The starting design is a 91-residue minibinder with four helices, set against a site-specific integrase from Betaproteobacteria.

Target sequence: MATTIKRAAVLRPGQISHLLRATDATSRFPERDALIILLGFGVGLRISETAQITAADVMFPDGRIRKEVSAREAITKGCRQRTVYFTSPKLIAALERYLAFRVEHDLGTTLAPARYRGMQPKLPLILSRKGYPYSLNRKVRTSAAGEKIDYWAADSLQAYVTKLYRDAGLKGASSHSGRRSFASRLIYRGADVETVSLLLGHQSIDDTLRYIEPSPAIMRRACEDVI

Starting binder: MKKPEDITEDDIEQIIDLFIEWKKKKDPNIDEDDALDQLFLMLENGARRRKRARGEELEPNEFYDNLSEEEREELAEEFDEFAKFLRENRQ

Co-folded model of the target and the binder:
Amino acid sequence: MATTIKRAAVLRPGQISHLLRATDATSRFPERDALIILLGFGVGLRISETAQITAADVMFPDGRIRKEVSAREAITKGCRQRTVYFTSPKLIAALERYLAFRVEHDLGTTLAPARYRGMQPKLPLILSRKGYPYSLNRKVRTSAAGEKIDYWAADSLQAYVTKLYRDAGLKGASSHSGRRSFASRLIYRGADVETVSLLLGHQSIDDTLRYIEPSPAIMRRACEDVI
Amino acid sequence: MKKPEDITEDDIEQIIDLFIEWKKKKDPNIDEDDALDQLFLMLENGARRRKRARGEELEPNEFYDNLSEEEREELAEEFDEFAKFLRENRQ
């Protein structure tokens, strides 16, 4: 019996540019929504990580933006820290625009503007129009090995991101499209060619020992050229 | 049979699609983001094992460096099983 499995669309740079323009034109919070989109497509954050990442995660106390950001163990679903890269010029511009908006409108700010640009360092970066973090729901799933795994889900943010795609006319896109597009780009640009060739059914690479391994430098460069 | 330089973004998208499908057959409740992380680990493990076998220096990777040798061996076994799945399903 065949089962139809819905799959998130991979978006190409032109579609991502269209999404950003449409969002800027129609969203009620374009500064934030552009950043949400670029955190997915330009950084590869899960929606739940986007809902949890904080001001202190993305900037130093003096207000400089970090280029290498820790997706801290506490916010990752697998409870393992990983490094992500804030190196896309569009991402940095969107982040700066959103932070300026938060300062201008006193959205989750403090009376101490010299530290973290006046942001509350432990407050989530992404806030609603009213200044609140998006809600998180603790969920349990069972692994193939039978282990129960706790994780956080950001269902309302996930639904909202899907709405942004729908409003831009991007049929087939879902909340997973950002990470899926990011993953496809990274594998294509930085994947070990021998490994991919073996998976596609090629014989071993004859006398070519080409080796591409995802490294901090490769990851940083891949993020710089996208979008 | 494609040469490494002829691999396209569509080929990569197909590998991702098939990997997620393969993982969902084993764990129907698996999240796509978790499956993507597992794919990255599997590819990283293969690349690092080949580099190490050639005596090449490896750049640090926090995610991979925290894996046990047993976990790395499991990733290598998973690569072989996935490659077999791809060959059987592309006929």

The binder's first two helices lay Ile12, Ile16, Phe40 and Leu43 around the target's Ile187, while its fourth helix gathers Phe79, Phe82 and Leu86 around the target's Leu199. Acidic binder residues, including Asp33, Asp34 and Asp37, meet a basic patch built on the target's Arg46 and Arg179. All structures and outcomes here come from predictions of the interface, and none has been checked by experiment.

The first mutant, M1S, changes the binder's N-terminal methionine, which rests against the target's His202 and Gln203. It is predicted to be neutral. Serine stays against His202 and hydrogen bonds to the backbone of target Gly201, apparently an even trade. The parent, meaning the best design so far, remains the starting sequence.

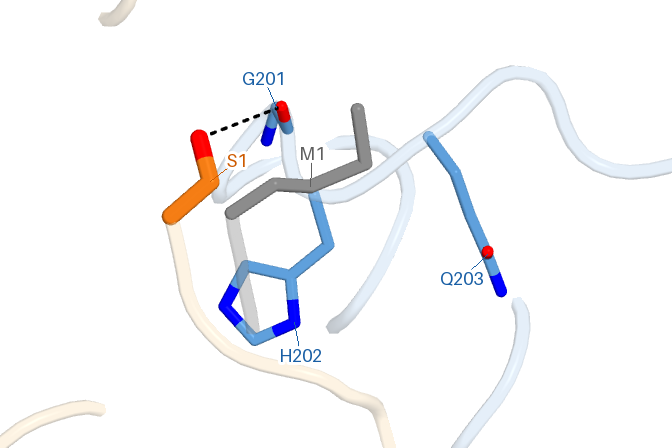
M1S beside target Gly201, His202 and Gln203, with the old side chain in gray, the new one in orange and target residues in blue. In every panel, a dashed line is a polar contact in that particular model; the description keeps to bonds found in a majority of the models.

E44M replaces a glutamate in binder helix 2 that sits close to another negative charge, the target's Glu213. Predicted affinity holds level, and the mutation is dropped. Methionine finds no lasting partner, and the repulsion it removes may have been mild.

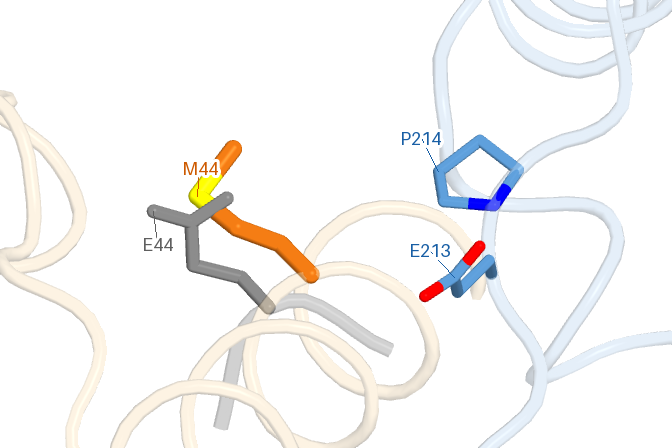
E44M with target Glu213 and Pro214.

M1Q+E9Y+E21Y alters the N-terminus by target His202 along with two helix 1 glutamates: Glu9 lies against target Tyr188, and Glu21 forms a salt bridge with target Arg7. The mutant comes out even with the parent in the prediction and is set aside. The binder shifts, and Tyr9 spreads over the target's Ser184, Arg185 and Tyr188, but Gln1 makes only glancing contact and Tyr21 none that persists. Gains and losses may cancel.

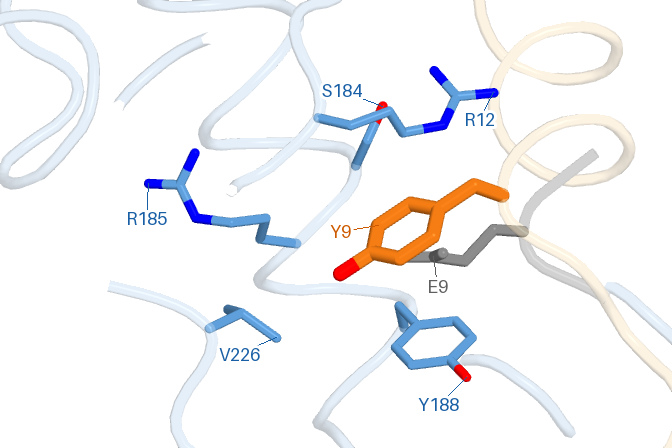
E9Y among target Arg12, Ser184, Arg185 and Tyr188.

In I12V+N29G+K84D, the binder's Ile12 starts out against target Ser184, Ile187, Tyr188 and Val196. Its loop residue Asn29 grazes target Arg141, and Lys84 in helix 4 has no regular partner. The combination is predicted to boost binding and becomes the parent. In an adjusted pose, Val12 keeps its neighbors except Val196, Gly29 makes a backbone hydrogen bond to Arg141, and Asp84 stays off the interface. Glycine's flexibility may help the loop approach the target, though no single mutation can be given the credit.

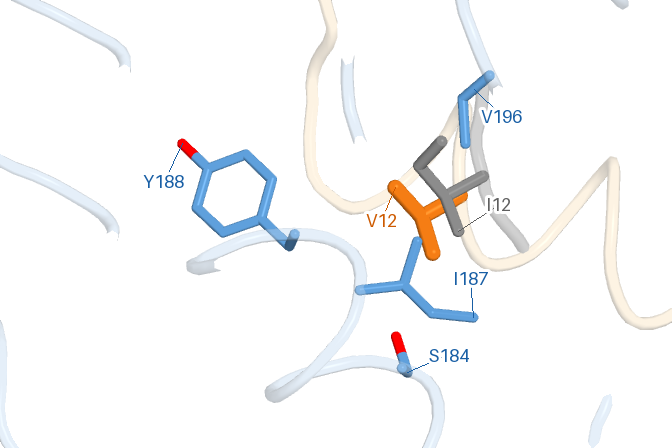
I12V with target Ser184, Ile187, Tyr188 and Val196.

G29Q replaces the glycine that has just bonded to target Arg141. The change is predicted to be neutral, so Gly29 stays. Glutamine hydrogen bonds to the backbone of target Thr142 instead, suggesting that this loop has more than one way to attach and does not strictly need glycine.

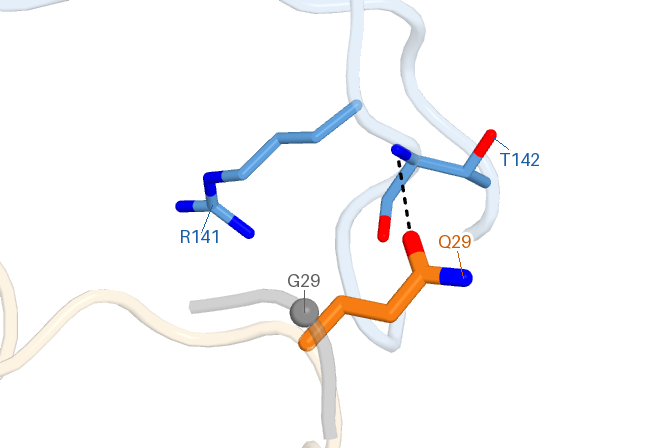
G29Q next to target Arg141 and Thr142.

A53E puts a charge on helix 2 where alanine has no consistent contact with the target. Predicted binding is essentially unchanged, as is the parent. The glutamate also goes unpartnered, which probably explains the indifference.

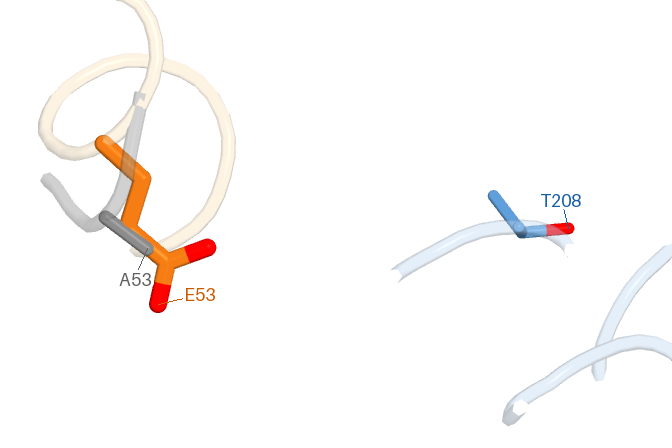
A53E with target Thr208.

P4N swaps a proline in the binder's opening loop that nestles against target Glu194, Ser197 and Ile218. The prediction puts it level with the parent, and it is not kept. Asparagine retains only Glu194, but the binder shifts and picks up salt bridges to target Arg185 and Glu213, which may compensate.

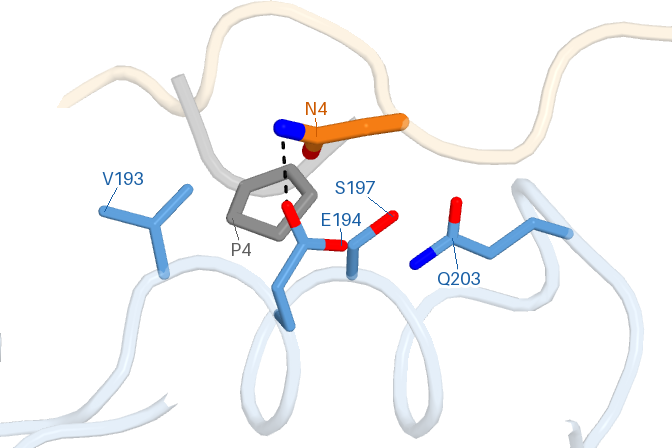
P4N near target Val193, Glu194, Ser197 and Gln203, with the old binder overlaid on the new pose.

G46V adds a side chain to a helix 2 glycine that only brushes target Ile205. Predicted affinity increases sharply, and this mutant becomes the parent. Val46 sits against target Thr195 and Thr208, and the binder's Arg50 and Phe79 also gain contacts with Thr208. Valine probably fills a gap between the threonines, whose methyl groups suit a small nonpolar neighbor. Replacing glycine may steady the helix as well.

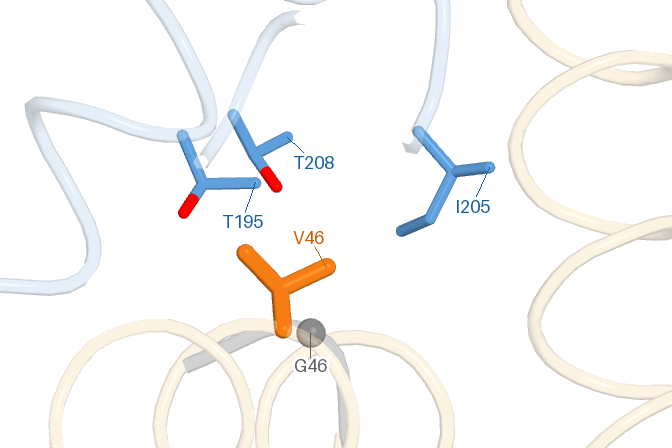
G46V with target Thr195, Ile205 and Thr208.

G29N+D80E+L86F changes the loop glycine bonded to target Arg141 and two helix 4 residues: Asp80, which contacts target Ser204 and bonds to the Ile205 backbone, and Leu86, which leans on target Leu199. The mutant comes out far behind in the prediction and is discarded. Glu80 preserves the aspartate's contacts, whereas Asn29 loses the backbone bond and Phe86 moves to target Leu200. Those two look the likelier causes, but this mutant cannot separate them.

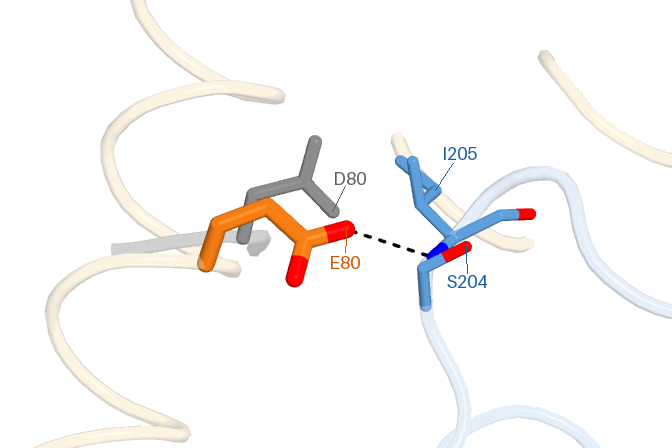
D80E beside target Ser204 and Ile205.

In K3N+E32D+F79M, the binder's Lys3 skims target Ser197, Glu32 touches target His176 and pairs with Arg180, and Phe79 reaches target Thr195, Leu199, Ser204, Ile205 and Thr208. The set is predicted to be neutral, leaving the parent in place. Asn3 still skims the serine, Asp32 loses the salt bridge, and Met79 holds only Leu199. The contacts do not readily explain why these losses cost so little.

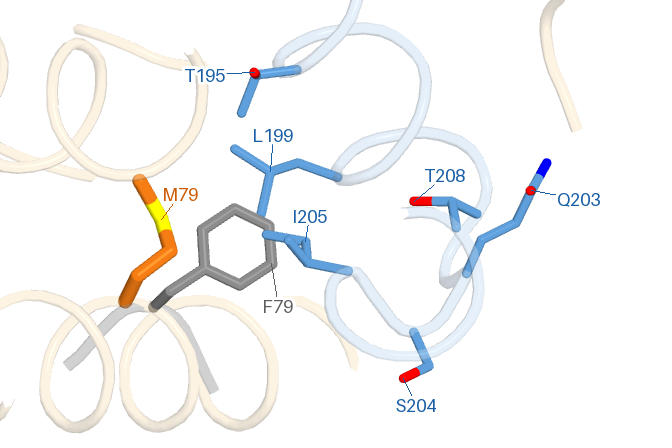
F79M among target Thr195, Leu199, Ser204, Ile205 and Thr208.

D33W acts near the start of helix 2, where the binder's aspartate forms a salt bridge with target Arg179, a hydrogen bond with His176, and backbone hydrogen bonds with Arg46 and Arg179. It is predicted to diminish binding greatly, and Asp33 is retained. Tryptophan lies against the same residues but makes none of those bonds. This basic site seems to need a compact, charged partner more than extra surface.

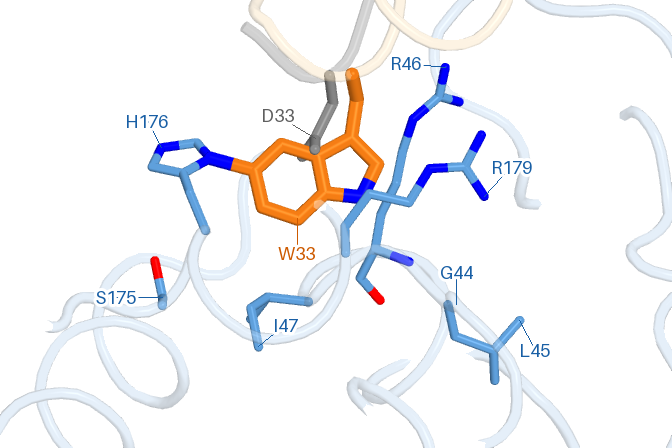
D33W with target residues including Arg46, His176 and Arg179.

L86F now appears alone, enlarging the helix 4 leucine that rests on target Leu199. Predicted affinity decreases steeply, so the parent stands. Phenylalanine touches both Leu199 and Leu200 on the target, but the pose shifts and the binder's opening loop loses contacts with target Val193, Glu194 and Ser197. The ring may be too bulky to fit without displacing the binder, and it could be enough to account for the result of G29N+D80E+L86F.

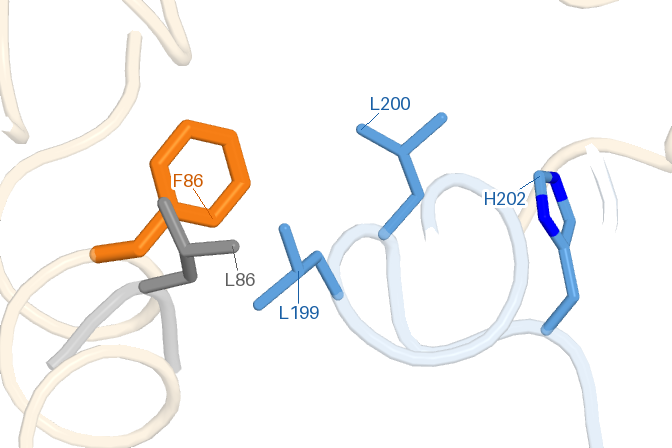
L86F with target Leu199, Leu200 and His202.

I7V+D10W+F63Y spans three parts of the binder. Ile7 in the opening loop lies on target Val193, Val196 and Ser197, Asp10 in helix 1 pairs with target Arg12, and Phe63 in helix 3 meets target Arg80 and Gln81. The trio is predicted to be beneficial and becomes the parent. Yet each new residue touches less: Val7 gives up Val196 and a backbone bond to target Arg221, Trp10 only grazes Arg12, and Tyr63 keeps just Arg80. The binder's Glu13 gains a backbone hydrogen bond to target Arg180, but the contacts leave the improvement largely unexplained.

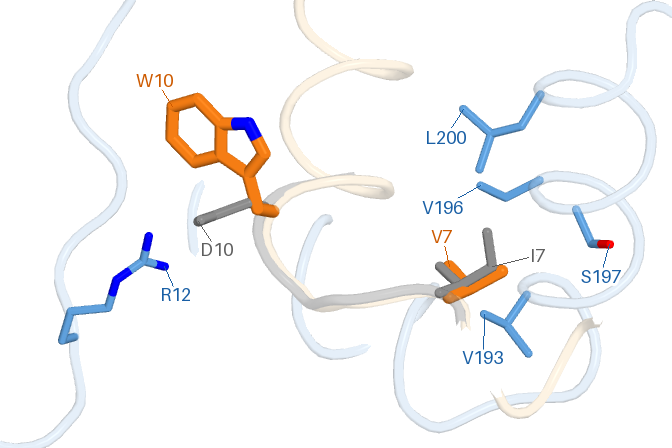
I7V and D10W with target Arg12, Val193, Val196, Ser197 and Leu200.

E44A+R50L+R87H replaces the binder's Glu44, now without a stable partner, and two of its arginines. Arg50 in helix 2 pairs with target Glu194 and bonds to the backbone of Thr208 and Tyr211, while Arg87 in helix 4 bonds to the backbone of target His202. The mutant is predicted to be strongly deleterious and is not carried forward. The binder adopts a different pose, with Ala44 against target Val193 and Glu194 and neither Leu50 nor His87 engaged. Losing the arginines' polar anchors is a plausible cause, although the alanine may contribute.

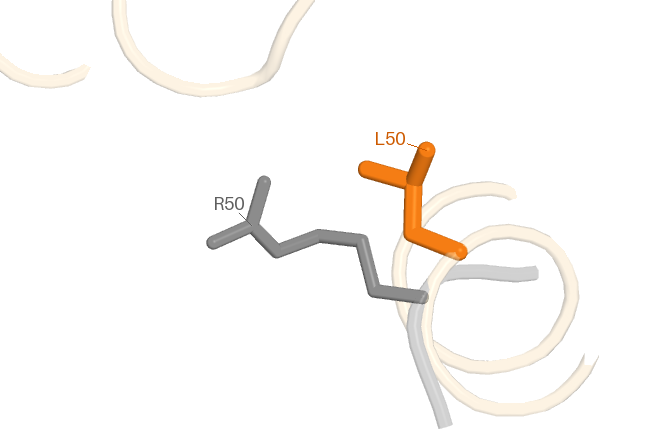
R50L, with the old binder overlaid on the new pose and no target residue near enough to draw.

E5S+D27H+I30E falls entirely in binder loops. Asp27 forms a salt bridge with target Arg141, touches Ser143 and bonds to the Ala144 backbone, while Glu5 and Ile30 lightly brush target Ser215 and Arg141, respectively. This mutant lands well behind in the prediction and is dropped. Ser5 is out of contact, His27 keeps only packing against Ala144, and Glu30 scarcely reaches that residue. The binder's Gly29 also loses its bond to Arg141, so a loosened hold on this part of the target is a likely explanation.

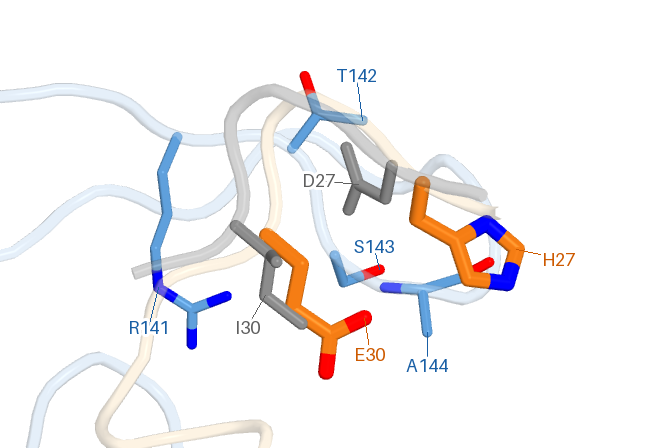
D27H and I30E beside target Arg141, Thr142, Ser143 and Ala144.

In I15V+F40L+R87H, the binder's Ile15 covers target Val196, Leu199 and Leu200, Phe40 covers target Ala183, Leu186 and Ile187, and Arg87 bonds to target His202. Predicted affinity stays about the same, and the parent is kept. Val15 holds on to Leu200, Leu40 to Ile187, and His87 touches His202 without the hydrogen bond. Smaller nonpolar residues seem adequate here. Since R87H is tolerated in this company, suspicion for the drop with E44A+R50L+R87H moves toward the other two mutations, especially R50L.

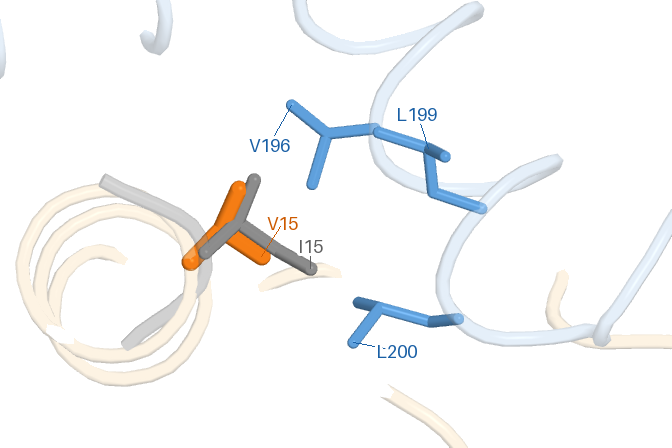
I15V with target Val196, Leu199 and Leu200.

The best design overall carries I7V+D10W+I12V+N29G+G46V+F63Y+K84D. It comes out far ahead of the start in the prediction, with a confidently modelled interface.

Final binder: MKKPEDVTEWDVEQIIDLFIEWKKKKDPGIDEDDALDQLFLMLENVARRRKRARGEELEPNEYYDNLSEEEREELAEEFDEFADFLRENRQ

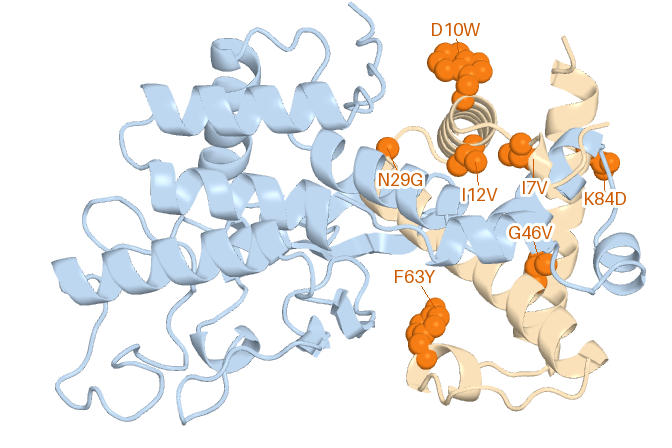
The final complex, with the target in pale blue, the binder in pale orange and side chains that differ from the start as orange spheres.

For this target, the predictions favor a well-fitted nonpolar center with polar anchors around it. The clearest gain comes from a small hydrophobic side chain, valine, at binder position 46, facing target Thr195 and Thr208. Binder positions 12, 15, 40 and 79 cover the surface around target Ile187 and Leu199 and accept smaller nonpolar residues, at least in the combinations tried. Position 86 prefers leucine to phenylalanine.

Among the binder's anchors, the predictions favor aspartate at 33, facing target His176 and Arg179. With less certainty, because the evidence comes from combined mutations, they also favor aspartate at 27 for target Arg141 and arginine at 50 for target Glu194 and the nearby backbone. The single changes tried at binder positions 1, 4, 29, 44 and 53 make little predicted difference. The things to avoid are trading a charged, hydrogen-bonded anchor for bulk, and forcing an aromatic ring into the spot beside target Leu199 where Leu86 already fits.